Reshaping an antibody against a Deinococcus VRR-NUC protein

The starting design is an antibody Fv, a pair of heavy and light variable domains, that sits on a mostly helical patch of a VRR-NUC domain-containing protein from Deinococcus. Every structure and binding outcome here is computed, and none is measured.

Target sequence: MPLTEAETEAQISDILKRHHWYPVKTDAALVIRGRGRVPRSHIPLGFPDMTYLLALPGTSLCLAALVETKTLKGKLRDSQTARHAELKDLYDLHVHVLRDPAQALALVTEAQRVLGMLKAGLP

Starting design: VH: QVQLVQSGAEVKKPGESLKISCKGSGYTFTDYFIGWVRQKPGKGLEWVGIIHSGENIIRYSPSFQGLVTFSADKSSSTAYLQWSSLQASDTAIYYCARINLPFFAWAMDVWGQGTTVTVSS VL: QSVLTQPPSASGTPGQRVTISCSGGSSDIDIDKVNWYQQLPATAPKLLIYNNNKRPSGVSDRFSGSKSGTSASLAISGLQSVDEADYFCAAYDDNSSPILFGGGTKLTVL

Predicted complex (target, then binder):
């Protein structure tokens, strides 16, 4: 049977955790507050479901990857499309839309390249 | 130096089984996909599928689903391509390649020398 | 089944610039993350260009890649007789199977 979105997200997280990434669920959920519906955690609607963090050894900083998980044929909601565009256009932040857990290994590869560049540039 | 060394040429008859190998060296074998590619005589390249031994991920091209089996031995850094019943149409050179994922590109950056498989009665 | 279309042959004389095209077709196929492979006679393929326009270490800057819409191109400048080979594009599509190969282009150096 094809994977659900939740199963795909869980497998991506499992792969990334084995490679020392820390998964954070960063999706917004609407709650009733006062007389309206607002995001529960003040995260804007359409923000990527997951943020994965990886340490930069020898520093106080980390890498972050913004990930939206979809099924193979799943489409972004209008709020997600708008948020991804805002993140890109105003902040130069890229959201990775992942549909197959195997794609998580590309984030691992990208991080290894960045860490290698930092080591080559540090005394 | 990163290398992929494949097993030697095979001459088989229709209906026979076969298992060919691809041994990696010079890198952490379990960190990368191995892709299998078929090239029939005088023809182009066809993707057969991929295997990642570290994460136990296998994906077959739809054209090969059910016709071949991938496996790997992590202790010997070796990937295998296997048929249970060869057909004459399986006659081809079979390459393995290491797949790197820079910028989410699925790049076959190191190739084995190929294993020639001939299936004839 | 998605198809990448290449011309079956191309030719040029030494010193010329030759381009080889790769197209995802007219239907809903949007090719992305195009790689190019060179296959010299009787040898294994070799990665020539990845991610549309990036060269691996050791590949001559005479080879360049580009992508525009649903089409990609490999360009070879300063053509040399050693460039006589088969050239294959391969594409990754975020919405489908990860790898498709083009049919290949046989480049002849006259």
């Amino acid at each position: 049977m094809p994977l659900t979105e939740a199963e795909t997200e869980a497998q991506i997280s499992d792969i990334l955790k084995r490679h020392h990434w820390y998964p954070v669920k960063t999706d917004a959920a609407l709650v009733i507050r006062g007389r309206g519906r607002v995001p529960r955690s003040h995260i804007p609607l359409g923000f990527p479901d997951m943020t994965y963090l990886l340490a930069l050894p020898g520093t106080s900083l980390c890498l972050a990857a913004l990930v939206e998980t979809k099924t193979l044929k799943g489409k972004l909601r209008d709020s997600q499309t708008a948020r991804h565009a805002e993140l890109k256009d105003l902040y130069d932040l890229h959201v990775h839309v992942l549909r197959d857990p195997a794609q998580a290994l590309a984030l691992v590869t990208e991080a290894q390249r960045v860490l290698g560049m930092l080591k080559a540039g540090l005394p | 130096q990163v290398q992929l060394v494949q097993s030697g040429a095979e001459v088989k008859k229709p209906g026979e089984s076969l298992k060919i190998s691809c041994k990696g060296s010079g890198y952490t074998f379990t960190d990368y996909f191995i892709g299998w590619v078929r090239q029939k005589p005088g023809k182009g390249l066809e993707w057969v599928g991929i295997i990642h031994s570290g994460e136990n991920i296998i994906r077959y091209s739809p054209s090969f689903q059910g016709l071949v089996t991938f496996s790997a031995d992590k202790s010997s850094s070796t990937a295998y391509l296997q048929w249970s019943s060869l057909q004459a149409s399986d006659t081809a050179i079979y390459y393995c390649a290491r797949i790197n994922l820079p910028f989410f590109a699925w790049a076959m950056d190191v190739w084995g020398q190929g294993t020639t498989v001939t299936v004839s009665s | 089944q998605s198809v990448l279309t290449q011309p079956p042959s191309a030719s040029g004389t030494p010193g010329q610039r030759v381009t080889i095209s790769c197209s995802g077709g007219s239907s809903d196929i949007d090719i992305d993350k195009v790689n190019w492979y060179q296959q010299l006679p009787a040898t294994a393929p070799k990665l020539l260009i990845y991610n549309n326009n990036k060269r691996p270490s050791g590949v001559s800057d005479r080879f360049s890649g580009s992508k525009s819409g649903t089409s990609a191109s490999l360009a070879i400048s300063g053509l040399q007789s050693v460039d006589e080979a088969d050239y294959f594009c391969a594409a990754y599509d975020d919405n489908s199977s990860p790898i498709l190969f083009g049919g290949g282009t046989k480049l002849t150096v006259l």

Numbering runs sequentially along each chain. Antibody residues are marked heavy or light; unmarked residues belong to the target.

The heavy chain supplies most of the interface. Heavy Phe33, His52, Ile57, Leu101, Phe104 and Trp106 cover a largely nonpolar helix face formed by Ala102, Leu105, Ala106 and Leu107, while heavy Phe103 reaches Glu110 and Arg113. Heavy Glu55 forms a salt bridge with Arg18, and heavy Arg59 forms another with Asp100. Light Tyr92 hydrogen-bonds to Gln103. Each candidate is built on the running best and compared with it.

1. What does isoleucine in place of heavy Leu101 do? Prediction: the candidate ranks better and becomes the running best. This CDR-H3 residue keeps its contact with Ala106 but trades Leu105 for Thr109, and heavy Phe104 gains contact with Glu110. The two side chains are equally large and both hydrophobic, so the benefit probably comes from shape, as isoleucine branches closer to the backbone.

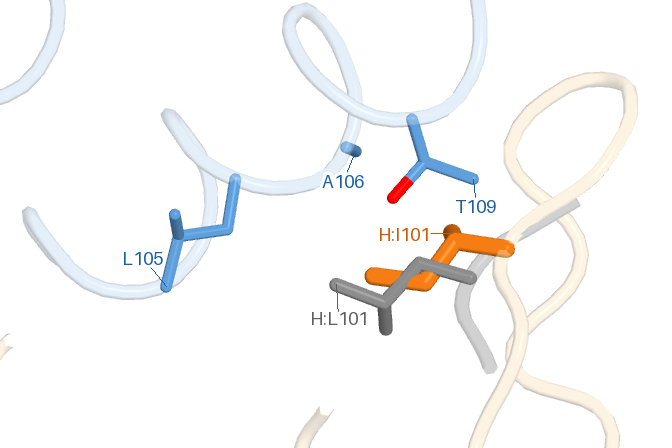
Isoleucine in place of heavy Leu101 beside Leu105, Ala106 and Thr109, with the old side chain gray, the new one orange and target residues blue. Dashes in these pictures mark polar contacts in a single prediction; some don't hold up in repeat predictions, and the text doesn't count them.

2. How about threonine in place of heavy Ile57, with arginine in place of heavy Pro102? Prediction: the pair underperforms badly in silico. Heavy Ile57, in CDR-H2, rests on Ala102, while heavy Pro102 only grazes Thr109 and Glu110. The candidate has no reliable pose, so its contacts cannot be read. Lost hydrophobic cover or a loosened CDR-H3 could each be responsible.

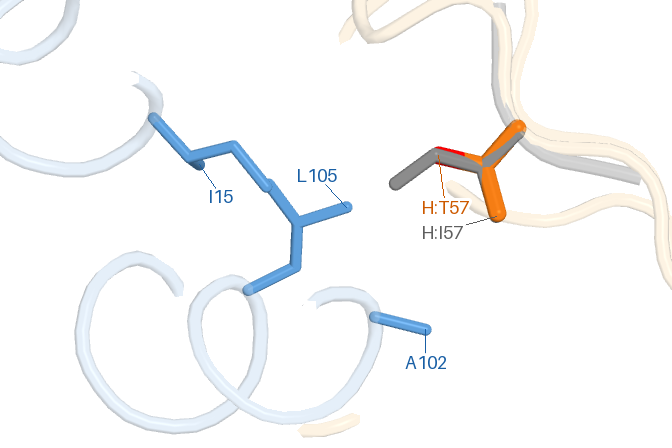
Threonine in place of heavy Ile57, overlaid on the earlier design's pose near Ile15, Ala102 and Leu105.

3. What happens with leucine in place of heavy Phe104? Prediction: it ranks far worse. The CDR-H3 ring lies against His96, Ala106, Leu107 and Glu110. Leucine reaches only His96 and Leu98, and heavy Ile101 loses Thr109. In this setting, the smaller side chain seems to leave the loop poorly seated on the helix.

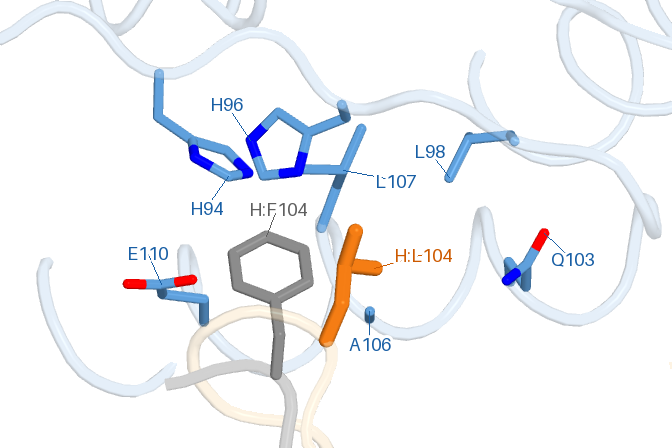
Leucine in place of heavy Phe104 among His96, Leu98, Ala106, Leu107 and Glu110.

4. What comes of tyrosine in place of heavy Phe103, plus phenylalanine in place of light Ile99? Prediction: this candidate outperforms the running best in silico, and both replacements carry forward. Tyrosine keeps the backbone hydrogen bond to Glu110 and the packing against Arg113, and adds a hydrogen bond to that arginine. Light position 99, in CDR-L3, has no lasting target contact before or after. The new bond may help, but neither replacement is tested alone.

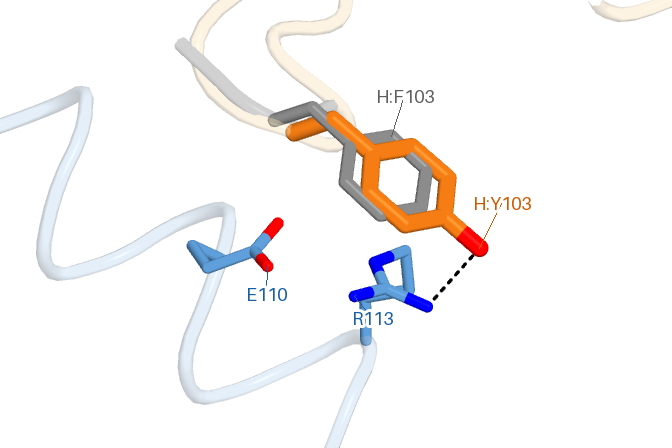
Tyrosine in place of heavy Phe103 next to Glu110 and Arg113.

5. And tyrosine in place of heavy Phe33? Prediction: the candidate ranks far worse. The original CDR-H1 ring presses against Ala102 and Leu105, and with tyrosine the antibody finds no dependable pose. The only addition is a hydroxyl, which suggests that this nonpolar spot lacks either room or a hydrogen-bonding partner for it.

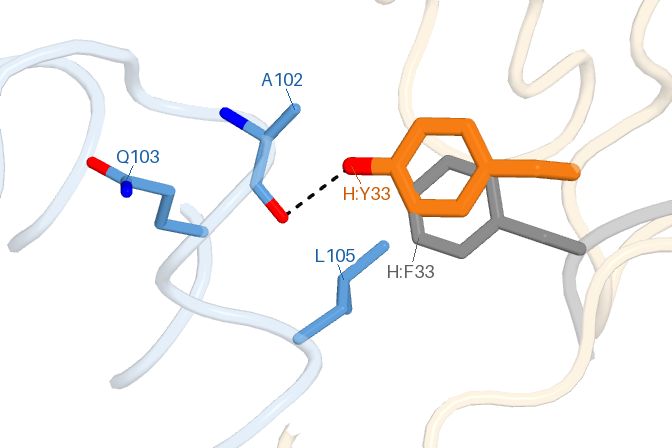
Tyrosine in place of heavy Phe33 near Ala102, Gln103 and Leu105.

6. How does arginine in place of heavy Tyr103 fare alongside threonine in place of light Tyr92? Prediction: together they underperform in silico. Arginine retains the backbone bond to Glu110 and still leans on Arg113, but swaps a hydrogen bond for a close approach of positive charges. In CDR-L3, the short threonine loses the bond to Gln103. Both changes could contribute.

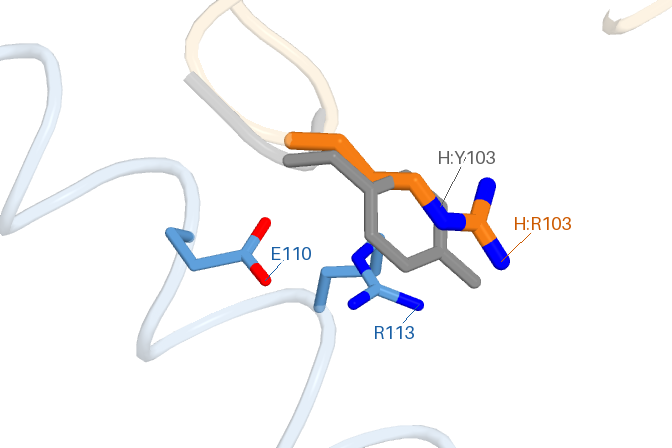
Arginine in place of heavy Tyr103 beside Glu110 and Arg113.

7. What is the effect of arginine in place of light Pro98? Prediction: it ranks better, giving a new running best. Neither residue makes sustained contact with the target, but their CDR-L3 neighbors gain some. Light Asp94 makes a backbone hydrogen bond to Gln103, light Asn95 hydrogen-bonds to Arg99, and light Ser97 settles against Asp100. Removing proline's backbone constraint may let the loop approach the target.

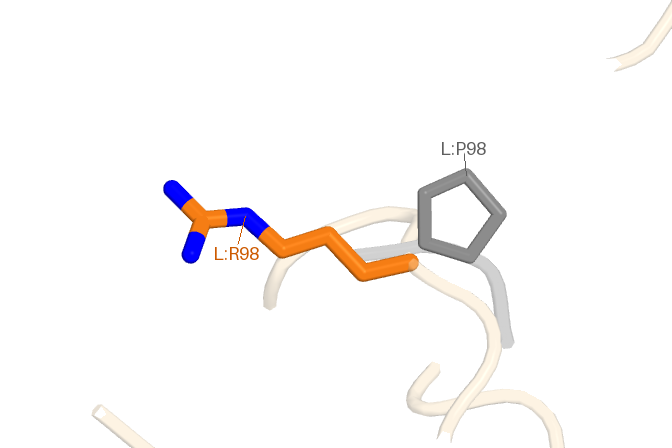
Arginine in place of light Pro98, with no target residue near enough to draw.

8. What about tyrosine in place of heavy His52? Prediction: the candidate falls far behind, underperforming in silico. Both rings touch Leu105 from CDR-H2, but the surroundings shift. Heavy Tyr32 gains Thr109 and heavy Arg59 gains Ala102, while heavy Glu55 loses Ile15 and heavy Tyr103 lets go of Arg113 entirely. The larger ring probably nudges the antibody out of position.

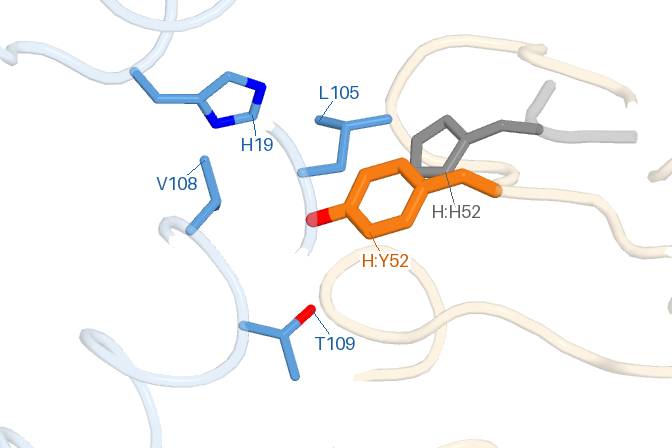
Tyrosine in place of heavy His52 near His19, Leu105, Val108 and Thr109.

9. What follows from leucine in place of light Tyr92? Prediction: it ranks worse. Tyrosine both lies against Gln103 and hydrogen-bonds to it; leucine, shorter and without a polar tip, does neither. Heavy Trp106 also loses Ala106, and light Asn95 loses its bond to Arg99, so the tyrosine appears to support its neighbors too.

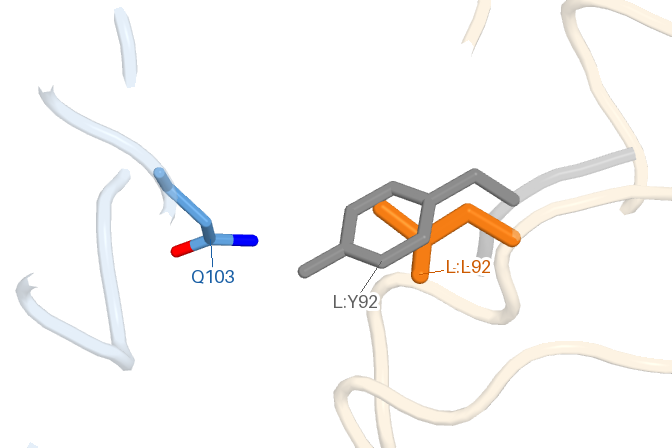
Leucine in place of light Tyr92 beside Gln103.

10. How do alanine in place of heavy Arg59 and glutamine in place of light Tyr92 combine? Prediction: the result ranks far worse. Alanine removes the CDR-H2 salt bridge with Asp100, and glutamine only brushes Gln103. Light Asp94 and light Asn95 lose their hydrogen bonds, although heavy Trp106 picks up Ala102. Much of this polar edge comes apart, and the blame cannot be divided between the replacements.

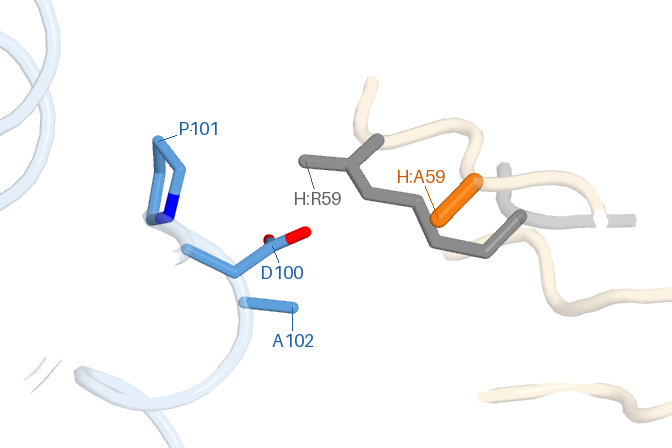
Alanine in place of heavy Arg59 near Asp100, Pro101 and Ala102.

11. What of glutamine in place of heavy Tyr103, with asparagine in place of light Asp94? Prediction: the candidate ranks about level, so the running best stands. Glutamine keeps the backbone bond to Glu110 and the packing on Arg113, but not the hydrogen bond to that arginine. Light Asn94 keeps the backbone bond to Gln103. Unless opposing effects cancel, neither the tyrosine's hydrogen bond nor the aspartate's charge seems essential.

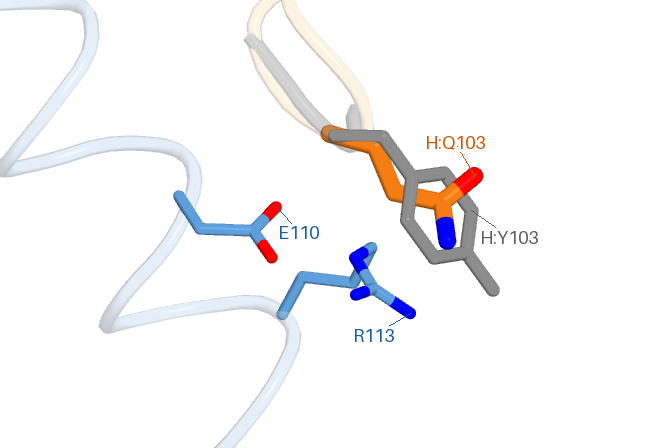
Glutamine in place of heavy Tyr103 next to Glu110 and Arg113.

12. What happens with serine in place of heavy Tyr103 and tyrosine in place of heavy Phe104? Prediction: this pairing underperforms in silico. Serine loses Arg113 and scarcely reaches Glu110. Heavy Tyr104 retains His96 but gives up Ala106, Leu107 and Glu110, and heavy Trp106 also loses Ala106. Serine may be too short, or the added hydroxyl may suit the nonpolar helix face poorly.

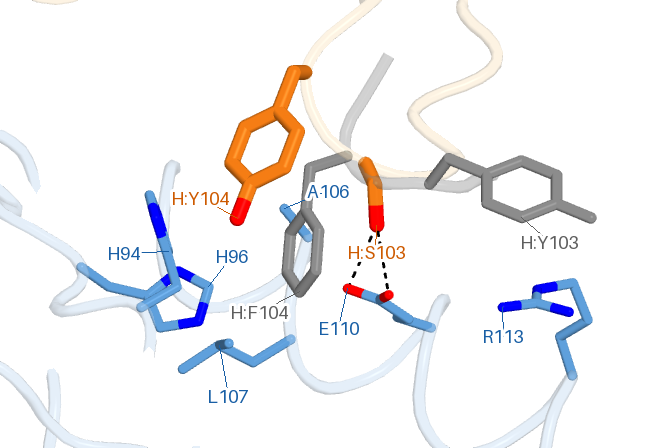
Serine in place of heavy Tyr103 and tyrosine in place of heavy Phe104, near His96, Ala106, Leu107, Glu110 and Arg113.

13. How does asparagine in place of heavy Glu55 do? Prediction: it underperforms in silico by a wide margin. From CDR-H2, glutamate packs against Ile15 and Leu105, pairs with Arg18 and hydrogen-bonds to His19. Asparagine, shorter and neutral, keeps only the His19 bond. Reach and negative charge probably both matter, though they are lost together here.

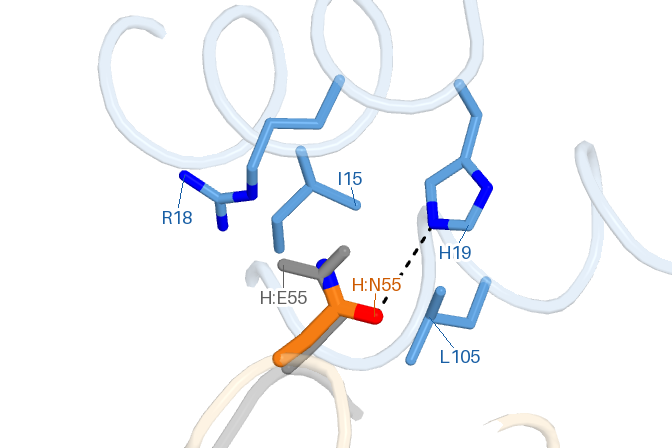
Asparagine in place of heavy Glu55 among Ile15, Arg18, His19 and Leu105.

14. What about asparagine in place of heavy Ile101, plus arginine in place of light Ser97? Prediction: the combination ranks far worse. Serine touches and hydrogen-bonds to Asp100; arginine forms a salt bridge there and also reaches Leu72 and the Arg99 backbone. Light Tyr92 gains a bond to Asp100, and heavy Trp106 gains Ala102. However, heavy Asn101 keeps Ala106 but loses Thr109, heavy Glu55 loses Ile15, and heavy Tyr103 loses its bonds to Glu110 and Arg113. Either replacement could be unseating the heavy chain, at a cost the new contacts apparently cannot repay.

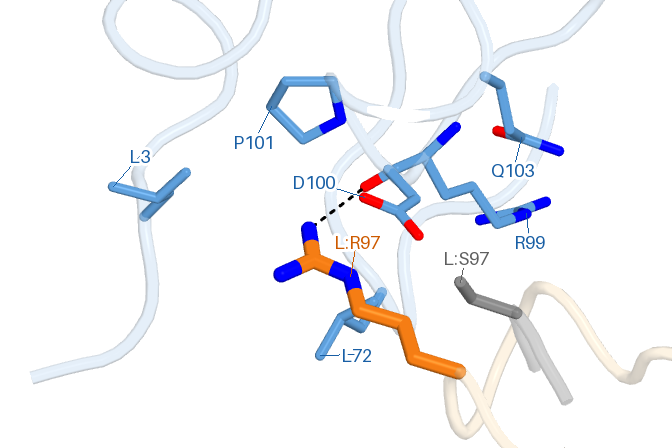
Arginine in place of light Ser97 near Leu72, Arg99, Asp100 and Gln103.

15. What does aspartate in place of light Asn95 bring? Prediction: it ranks much the same and is not kept. The hydrogen bond to Arg99 becomes a salt bridge. Pulling a charged group away from water has a cost, which may offset the added attraction.

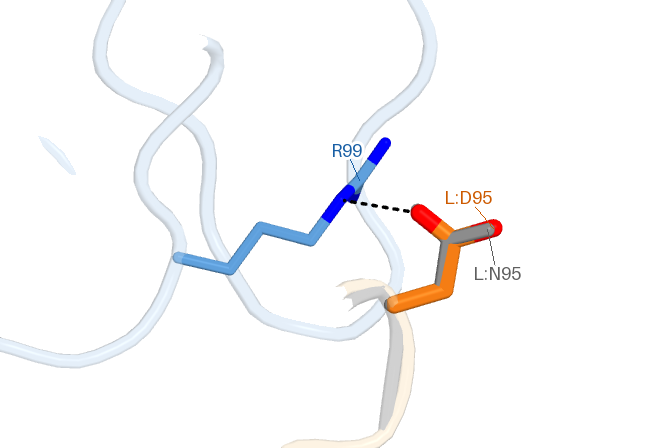
Aspartate in place of light Asn95 beside Arg99.

16. How does leucine in place of heavy Phe104 fare on the present running best? Prediction: it ranks about even, and phenylalanine stays. Unlike in candidate 3, leucine holds His96, Ala106 and Glu110, giving up only Leu107. The replacements adopted since then may steady the interface enough to accommodate it. The same replacement can evidently have very different predicted effects in different surroundings.

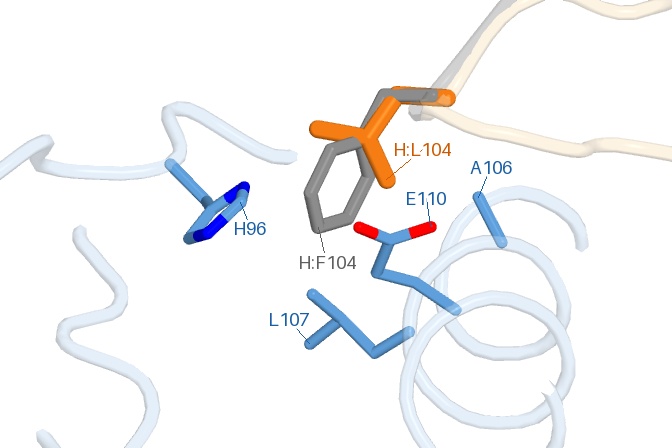
Leucine in place of heavy Phe104 among His96, Ala106, Leu107 and Glu110.

The overall best is candidate 7, which carries heavy Ile101, heavy Tyr103, light Arg98 and light Phe99. It ranks far better than the starting design in silico, and its interface is modelled with confidence.

Final design: VH: QVQLVQSGAEVKKPGESLKISCKGSGYTFTDYFIGWVRQKPGKGLEWVGIIHSGENIIRYSPSFQGLVTFSADKSSSTAYLQWSSLQASDTAIYYCARINIPYFAWAMDVWGQGTTVTVSS VL: QSVLTQPPSASGTPGQRVTISCSGGSSDIDIDKVNWYQQLPATAPKLLIYNNNKRPSGVSDRFSGSKSGTSASLAISGLQSVDEADYFCAAYDDNSSRFLFGGGTKLTVL

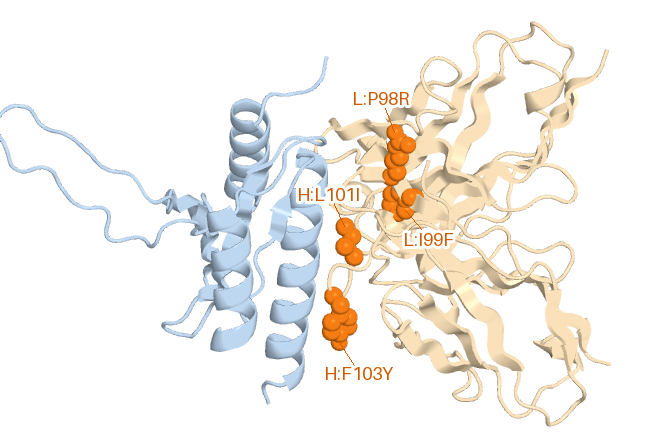
The whole final complex, with the target pale blue, the antibody pale orange and side chains that differ from the start as orange spheres.

So what does this target want? The predictions favor closely fitted cover for the helix running through Ala102 to Glu110: phenylalanine at heavy 33, histidine at heavy 52, isoleucine at heavy 101 and phenylalanine at heavy 104, with heavy Ile57 and heavy Trp106 retained. Leucine at heavy 104 is tolerated in only one of two settings. Heavy 103 appears to suit a long, uncharged side chain, such as tyrosine or glutamine, that can lie against Arg113.

Around that core, the predictions favor glutamate at heavy 55 for Arg18 and tyrosine at light 92 for Gln103. Keeping heavy Arg59 opposite Asp100 looks prudent, although it is only replaced as part of a pair. Arginine at light 98 seems to help indirectly, by bringing its loop toward Arg99, Asp100 and Gln103.

The predictions argue against tyrosine at heavy 33 or 52, and against shortening heavy Glu55 or light Tyr92. Paired replacements also cast doubt on a positive or very small side chain at heavy 103 and a polar one at heavy 101. Neither candidate that adds a salt bridge ranks better, so preserving the fit along the helix looks more promising than adding charge pairs at its edge.